The target was the sulfurtransferase TusA: MQADAVLDARGLLCPMPIVKLSQKIKTMDSGQVLEVQADDKGAAVDIPAWCQKTGNIYLGSEAGSNYTSYYVKKS

The starting binder was a nanobody, numbered sequentially along its chain: QLQLVESGGGLVQAGGSMRLSCAASRNVSDDMIGWHRQAPGKQRELVAKIILNYIYAADSVKGRFTISRDNTKNTVYLQMNSLKVEDTAVYYCAAFDFDTETWYWGQGTQVTVSS

A model of the two together, with the target as the first chain:
Amino acid sequence: MQADAVLDARGLLCPMPIVKLSQKIKTMDSGQVLEVQADDKGAAVDIPAWCQKTGNIYLGSEAGSNYTSYYVKKS
Amino acid sequence: QLQLVESGGGLVQAGGSMRLSCAASRNVSDDMIGWHRQAPGKQRELVAKIILNYIYAADSVKGRFTISRDNTKNTVYLQMNSLKVEDTAVYYCAAFDFDTETWYWGQGTQVTVSS
Repeated sequence: MQADAVLDARGLLCPMPIVKLSQKIKTMDSGQVLEVQADDKGAAVDIPAWCQKTGNIYLGSEAGSNYTSYYVKKS
Repeated sequence: QLQLVESGGGLVQAGGSMRLSCAASRNVSDDMIGWHRQAPGKQRELVAKIILNYIYAADSVKGRFTISRDNTKNTVYLQMNSLKVEDTAVYYCAAFDFDTETWYWGQGTQVTVSS
């Protein structure tokens, strides 16, 4: 899946991927897609929940060998 | 501000069950809230958490521990079944408020599982 920006949140533990996601998405325009790269197992729950809470759109994830890419569309 | 008060800990035999409660001073349905534990000489670890309708449990407790929330009582529960000696730890209720980026921790409750 293509993204307009990438946030490297690998090596960060809960809640830091979400904190960084929240900060990064403020710099983006409505409709843009952010790829969040995270290896914290809790991110699979945290990122969709954060999207639901904030009204942003969770597009899904792509699992890699060492981390997962999560895709979020700014509303 | 958010205050968290744990209760329900104590001594239990292996194979037994115990339910921990965490009373919050306000509604926490929008917070990440859950349970961490710290055994003697070990690092504190996440056990289970809930945010909105999403639930996470650590692999070491899946199938044995269930987290739930009662929004009418602002209370989060940890139902612990099939307890093992290695579950012995101080269990902490913790919440993260995404809006203020602030952690809140309870005082902890001791759970001791005897063989």

All structures and binding outcomes described here were predicted computationally, not measured.

The first variant changed binder Ile55 to Thr in CDR2 and Phe98 to Val in CDR3. Ile55 had grazed target Val45, and Phe98 had rested against target Ile18. The pair was predicted to be beneficial and became the baseline. Both contacts persisted, binder Met32 gained packing with target Ile18 and Asp46, and target Lys53 exchanged a salt bridge with binder Asp99 for a hydrogen bond to the backbone of binder Asp30. The smaller valine may have let CDR1 settle closer, although neither substitution was tested alone.

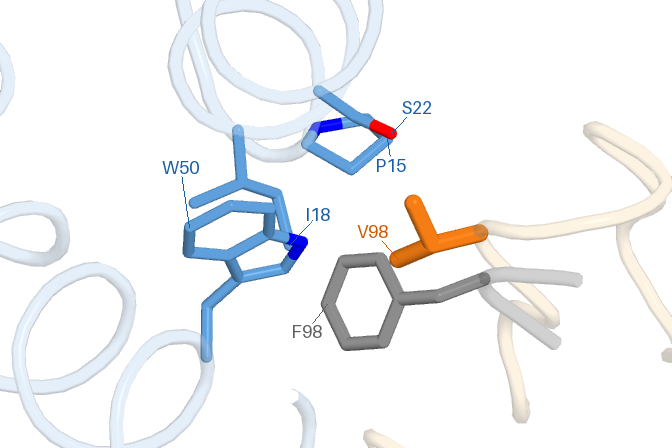
Binder Phe98 to Val is shown near target Pro15, Ile18, Ser22 and Trp50, with the old side chain gray, the new one orange and target residues blue. Throughout, dashed lines are the polar contacts of just the one model drawn; the discussion ignores those that don't recur across predictions.

Binder Tyr54 to Arg replaced a CDR2 ring that lay against target Val45, Pro48 and Ala49 and hydrogen-bonded to target Gln52. The substitution was predicted to be deleterious and was not kept. Arginine retained only the Pro48 and Ala49 contacts, suggesting that a flexible, charged chain covered this nonpolar helical surface less well.

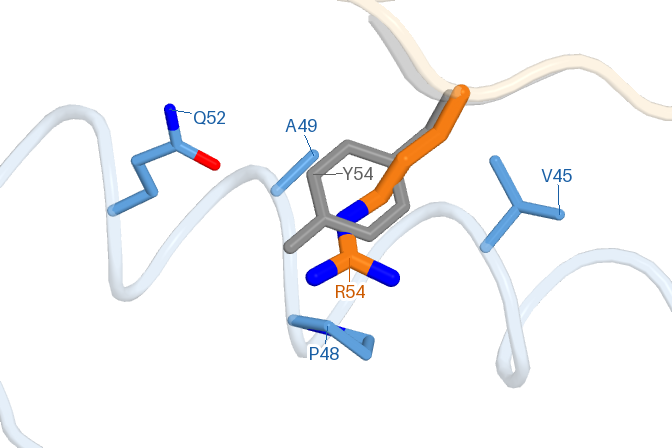
Binder Tyr54 to Arg is shown with target Val45, Pro48, Ala49 and Gln52.

Binder Ile33 to Val, at a CDR1 position without steady target contact, was combined with Tyr54 to Phe on the same helical patch. The predicted effect was deleterious, and the baseline stood. Phenylalanine preserved the ring's packing but could not hydrogen-bond to target Gln52, while binder Met32 and Leu52 lost contact with target Asp46 and Ala49, respectively. Either substitution could have been responsible.

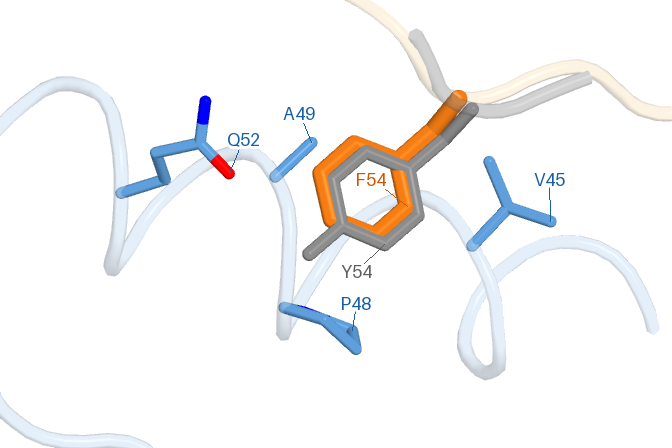
Binder Tyr54 to Phe appears beside target Val45, Pro48, Ala49 and Gln52.

In CDR3, binder Phe96 to Lys removed a ring that touched target Pro15 and Val19. This was predicted to be strongly deleterious and was discarded. The variant could not be placed reliably on TusA, plausibly because a charge was poorly tolerated against these nonpolar side chains.

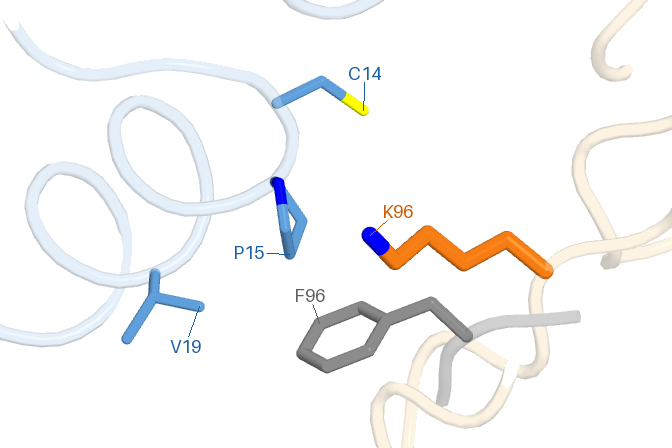
Binder Phe96 to Lys is shown with target Cys14, Pro15 and Val19.

Another variant paired binder Tyr54 to Gly with Glu101 to Leu. The tyrosine had covered the patch around target Pro48, while the CDR3 glutamate had touched target Val19 and hydrogen-bonded to target Gln23. Predicted to be deleterious, the pair was dropped. Leucine kept only the Val19 contact, glycine scarcely reached target Val45, and contacts around target Lys53 rearranged. Loss of the ring's surface probably contributed.

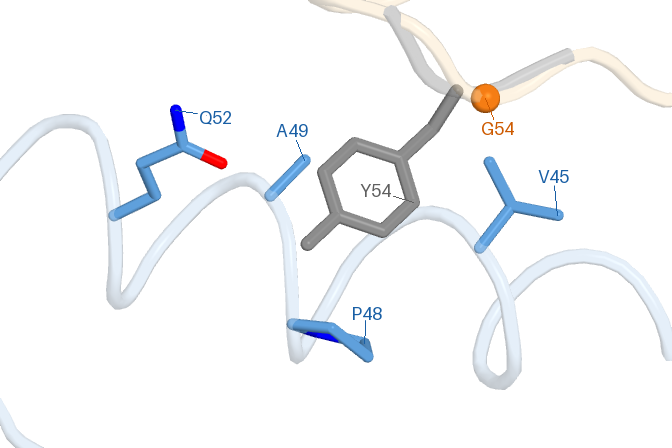
Binder Tyr54 to Gly is drawn with target Val45, Pro48, Ala49 and Gln52.

Binder Asp30 to Ile and Val98 to Ala altered a CDR1 residue whose backbone bonded to target Lys53 and a CDR3 residue lying against target Ile18. Together they were predicted to be strongly deleterious and were not retained. Isoleucine packed against Lys53 without the hydrogen bond, alanine only brushed Ile18, and binder Met32 also lost Ile18. Uncovering that hydrophobic residue may explain part of the cost.

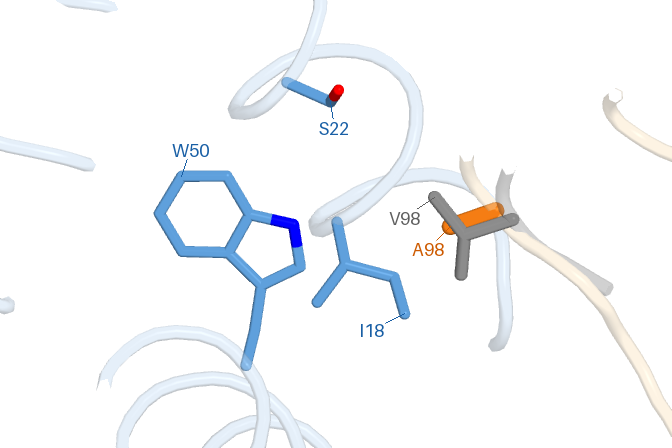
Binder Val98 to Ala is shown near target Ile18, Ser22 and Trp50.

Binder Tyr54 to Phe was then combined with Val98 to Lys, changing the partners of target Gln52 and Ile18, respectively. The prediction was strongly deleterious, leaving the baseline unchanged. No dependable bound arrangement emerged. A charge near Ile18 was a plausible cause, though its effect could not be separated from that of the missing hydroxyl.

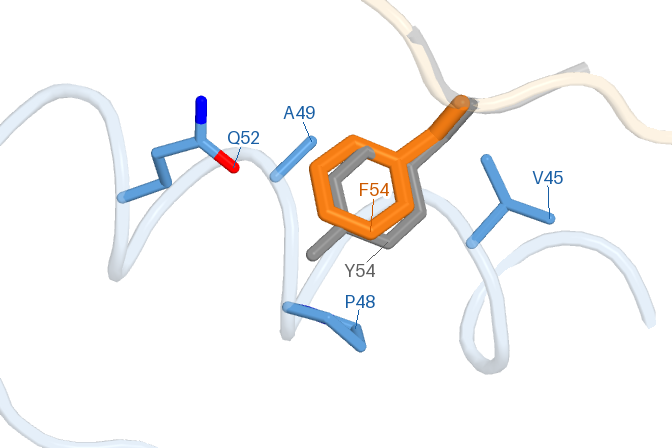
Binder Tyr54 to Phe is shown with target Val45, Pro48, Ala49 and Gln52.

Binder Lys49 to Leu replaced a CDR2 residue that formed a salt bridge with target Asp46 and touched target Cys14 and Gly42. It was predicted to be strongly deleterious and was set aside. The complex could not be modelled with confidence, consistent with a need for a positive partner opposite Asp46.

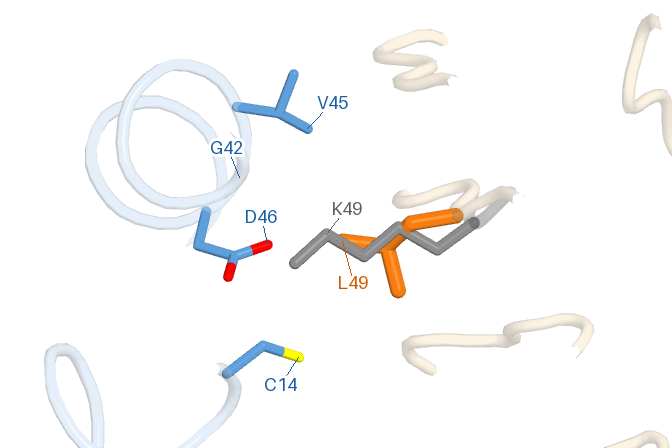
Binder Lys49 to Leu, overlaid on the earlier design's pose, is shown with target Cys14, Gly42, Val45 and Asp46.

Binder Ile51 to Val and Tyr56 to Asn were made together in CDR2. Ile51 had contacted target Ala49, and Tyr56 had spanned target Lys41, Gly42 and Val45. A strongly deleterious effect was predicted, and neither was kept. Valine still reached Ala49, but asparagine only skimmed Gly42 and Val45, and binder Lys49 lost its packing with Gly42. The short amide probably could not replace a broad ring against the helix.

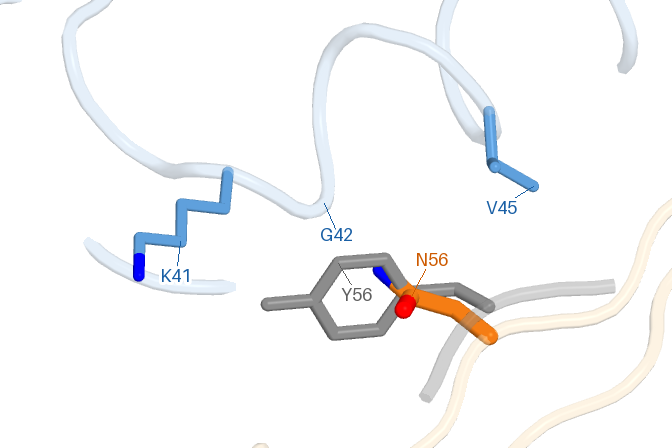
Binder Tyr56 to Asn appears beside target Lys41, Gly42 and Val45.

Binder Tyr54 to Phe, at the residue bonded to target Gln52, was also paired with Trp103 to Met, at a CDR3 residue resting on target Pro15. This variant was predicted to be deleterious and was not adopted. Both new side chains kept their packing partners, but the Gln52 bond disappeared and binder Met32 lost target Cys14 and Pro15. New salt bridges from binder Asp30 and Asp99 to target Lys53 apparently did not compensate.

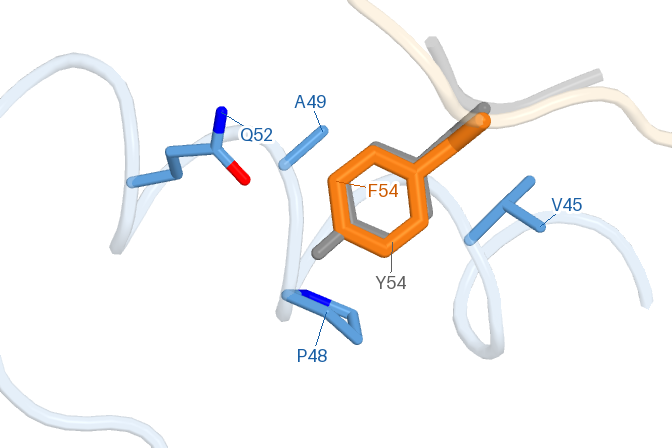
Binder Tyr54 to Phe is drawn with target Val45, Pro48, Ala49 and Gln52.

Binder Ile51 to Phe changed a side chain that lay against target Ala49. The substitution was predicted to be beneficial and entered the baseline. The ring reached target Trp50 and Lys53 as well as Ala49, probably filling space that isoleucine had left open. Lys53 also gained packing with binder Val98 and a salt bridge with binder Asp99. The hydrogen bonds from binder Asp30 and Tyr54 were lost, so neither appeared indispensable.

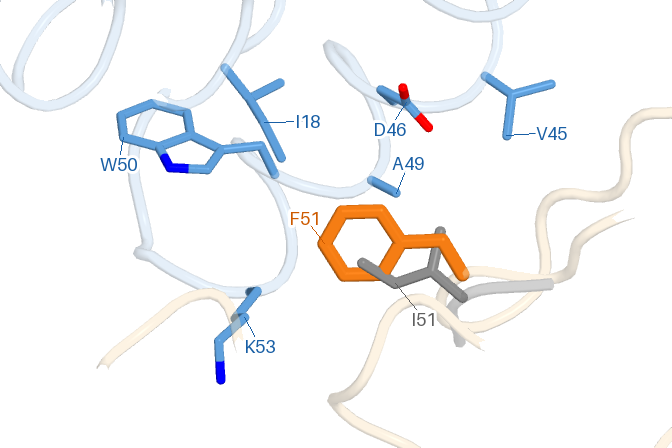
Binder Ile51 to Phe is shown among target Ile18, Val45, Asp46, Ala49, Trp50 and Lys53.

On this baseline, binder Trp103 to Met alone replaced the ring contacting target Pro15. The change was predicted to be deleterious, so tryptophan stayed. Methionine made no lasting target contact, suggesting that the broad indole was better suited to lie against proline.

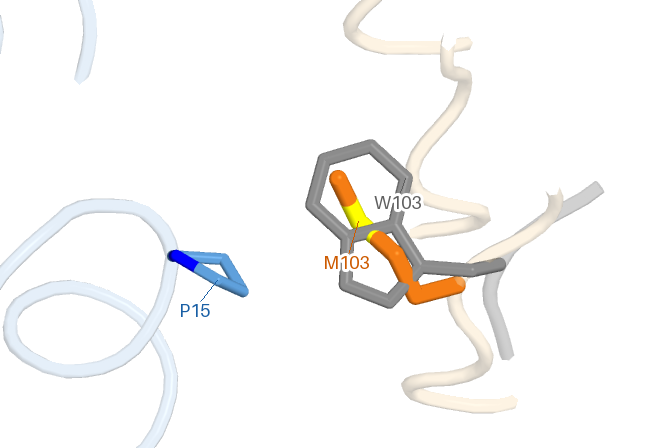
Binder Trp103 to Met is shown beside target Pro15.

Binder Tyr54 to Phe and Phe96 to Thr altered two rings, the former on target Val45, Pro48 and Ala49 and the latter on target Pro15 and Val19. The combination was predicted to be strongly deleterious and was rejected. Phe54 lost Val45, Thr96 lost Val19, and the salt bridge from binder Asp99 to target Lys53 broke. Reduced coverage of the two valines may have outweighed new packing on target Ile18.

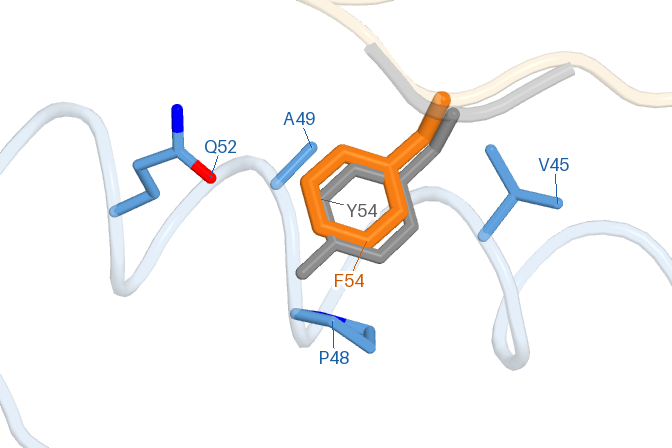
Binder Tyr54 to Phe appears with target Val45, Pro48, Ala49 and Gln52.

Binder Phe51 to Glu accompanied Glu101 to Trp. Phe51 had contacted target Ala49, Trp50 and Lys53, and Glu101 had contacted target Val19. The predicted outcome was strongly deleterious, and the baseline was retained. Tryptophan added target Pro15, while Glu51 formed a salt bridge with Lys53 but lost Trp50 and sat near the negatively charged target Asp46. Binder Tyr56 lost packing, and binder Asp59 lost its salt bridge with target Lys41. Charge repulsion may have disturbed this side of the interface.

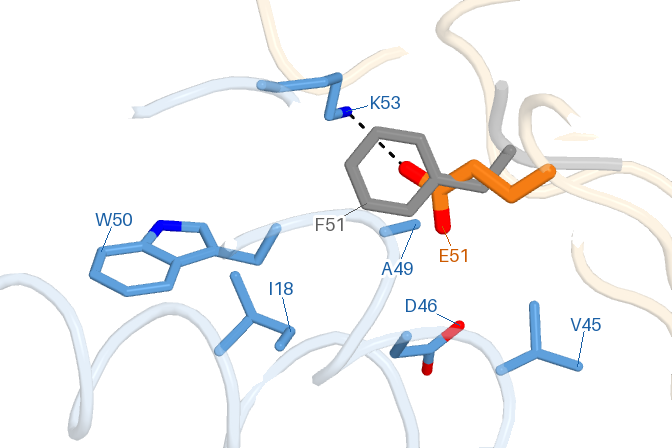
Binder Phe51 to Glu is shown among target Ile18, Val45, Asp46, Ala49, Trp50 and Lys53.

In CDR1, binder Met32 to Leu was combined with Ile33 to Val. Met32 had touched target Cys14, Pro15 and Asp46, whereas Ile33 had no stable target partner. The pair was predicted to be beneficial and was carried forward. Leucine touched only Cys14 and valine remained out of contact, but binder Lys49 now packed against target Gly42 and hydrogen-bonded to its backbone. Better seating of that lysine may explain the gain, which could not be assigned to either substitution.

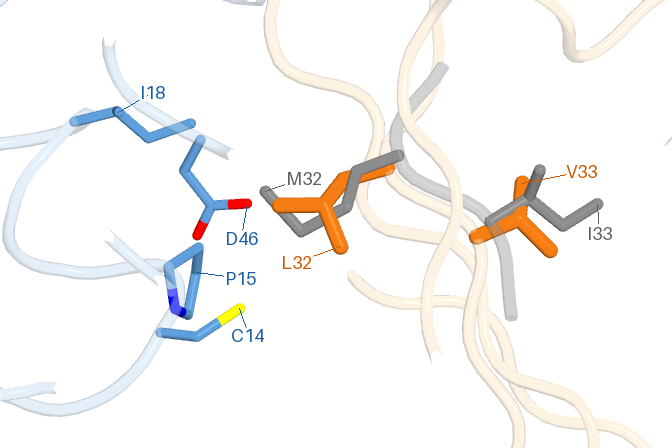
Binder Met32 to Leu and Ile33 to Val are shown with target Cys14, Pro15, Ile18 and Asp46.

Binder Lys49 to Thr replaced the residue now engaging both target Gly42 and Asp46. This was predicted to be strongly deleterious, and lysine was kept. Threonine made only marginal contact with target Cys14 and Asp46, and binder Glu101 lost target Val19. Like leucine at this position, threonine presumably lacked the necessary reach and charge.

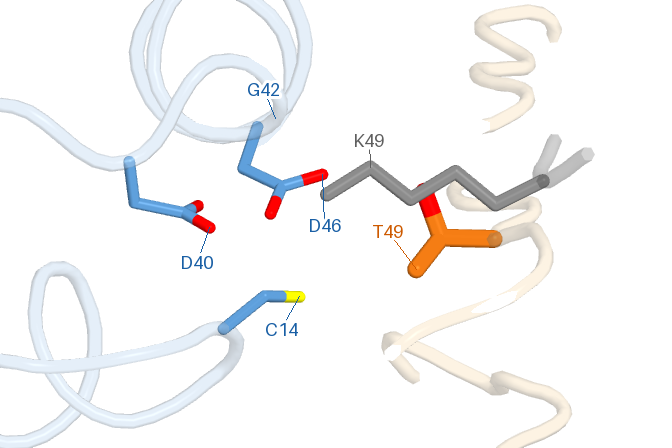
Binder Lys49 to Thr is drawn with target Cys14, Asp40, Gly42 and Asp46.

Binder Asp30 to Gln changed a residue that by now just grazed target Lys53. It was predicted to be neutral, and the baseline did not change. Glutamine made equally slight contact, as might be expected at the edge of an interface.

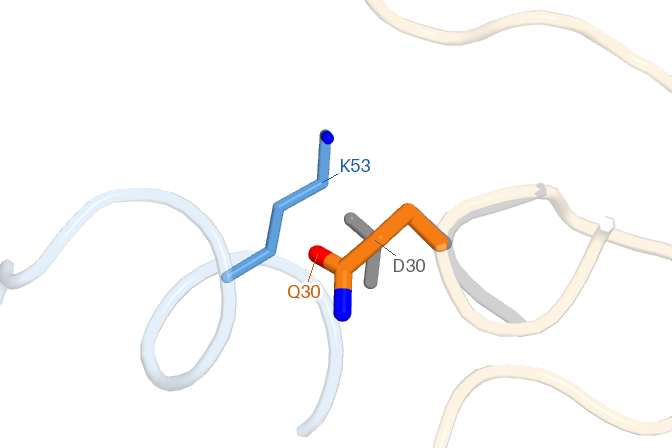
Binder Asp30 to Gln is shown beside target Lys53.

Binder Phe51 to Ser removed the ring lying against target Ala49, Trp50 and Lys53. The variant was predicted to be strongly deleterious and was discarded. Serine hydrogen-bonded to Lys53, but the ring's packing vanished, as did the contacts of binder Val98 and Asp99 with that lysine. A polar bond was apparently a poor exchange for buried nonpolar surface.

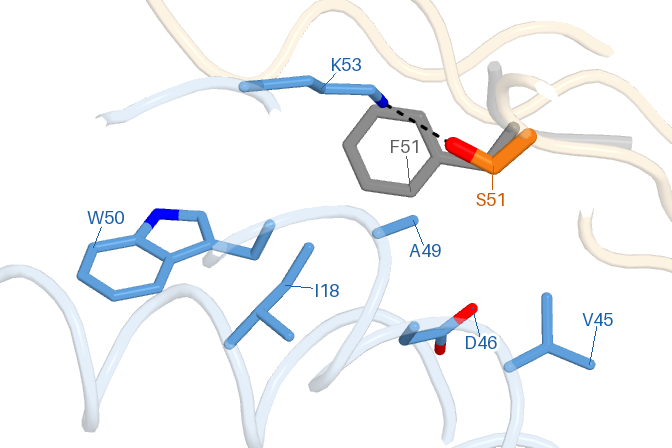
Binder Phe51 to Ser is shown among target Ile18, Val45, Asp46, Ala49, Trp50 and Lys53.

Binder Tyr54 to Arg was paired with Glu101 to Leu. The tyrosine had covered target Val45, Pro48 and Ala49, and the glutamate had touched target Val19. A strongly deleterious effect was predicted, and the pair was not kept. Both replacements retained those partners, so the contacts did not explain the result.

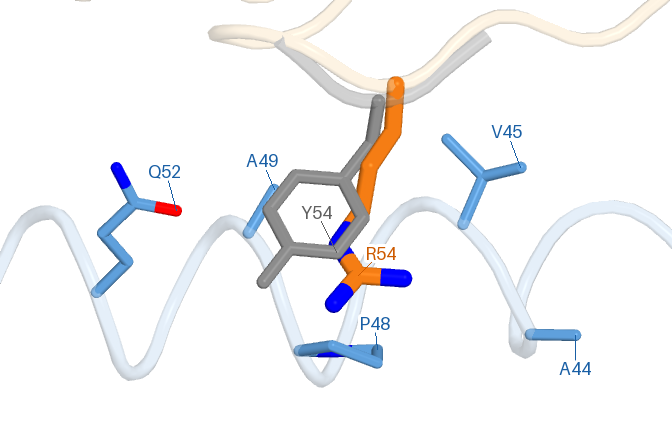
Binder Tyr54 to Arg appears with target Ala44, Val45, Pro48, Ala49 and Gln52.

The best design carried Met32 to Leu, Ile33 to Val, Ile51 to Phe, Ile55 to Thr and Phe98 to Val, a set predicted to be strongly beneficial relative to the start. Its interface was modelled with confidence, and its sequence was: QLQLVESGGGLVQAGGSMRLSCAASRNVSDDLVGWHRQAPGKQRELVAKIFLNYTYAADSVKGRFTISRDNTKNTVYLQMNSLKVEDTAVYYCAAFDVDTETWYWGQGTQVTVSS

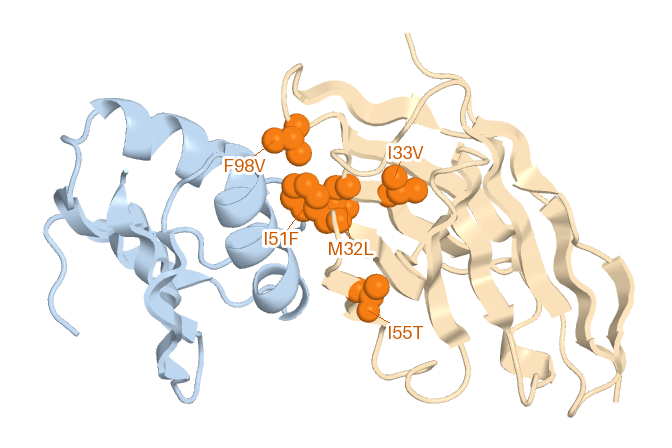
The whole final complex is shown with the target pale blue, the binder pale orange and side chains that differ from the start as orange spheres.

Overall, the predictions favored aromatic coverage of TusA together with a lysine at binder position 49, opposite target Asp46 and Gly42. Along the target helix from Lys41 to Lys53, they favored phenylalanine at binder position 51 and tyrosines at 54 and 56, although the case for Tyr56, and for Tyr54 over phenylalanine, rested on paired substitutions. Around target Pro15 and Val19, they favored binder Phe96 and Trp103. Medium-sized aliphatic residues suited binder positions 32 and 98, again on paired evidence. Binder Asp59 and Asp99 supplied salt bridges to target Lys41 and Lys53 but were never varied, while binder position 30 tolerated glutamine. The predictions disfavored replacing Lys49 with shorter, uncharged residues and exchanging the rings at 51, 54, 56, 96 or 103 for small, flexible or charged side chains. They also went against variants that put lysine at binder position 96 or 98, or an acid at binder position 51 near target Asp46.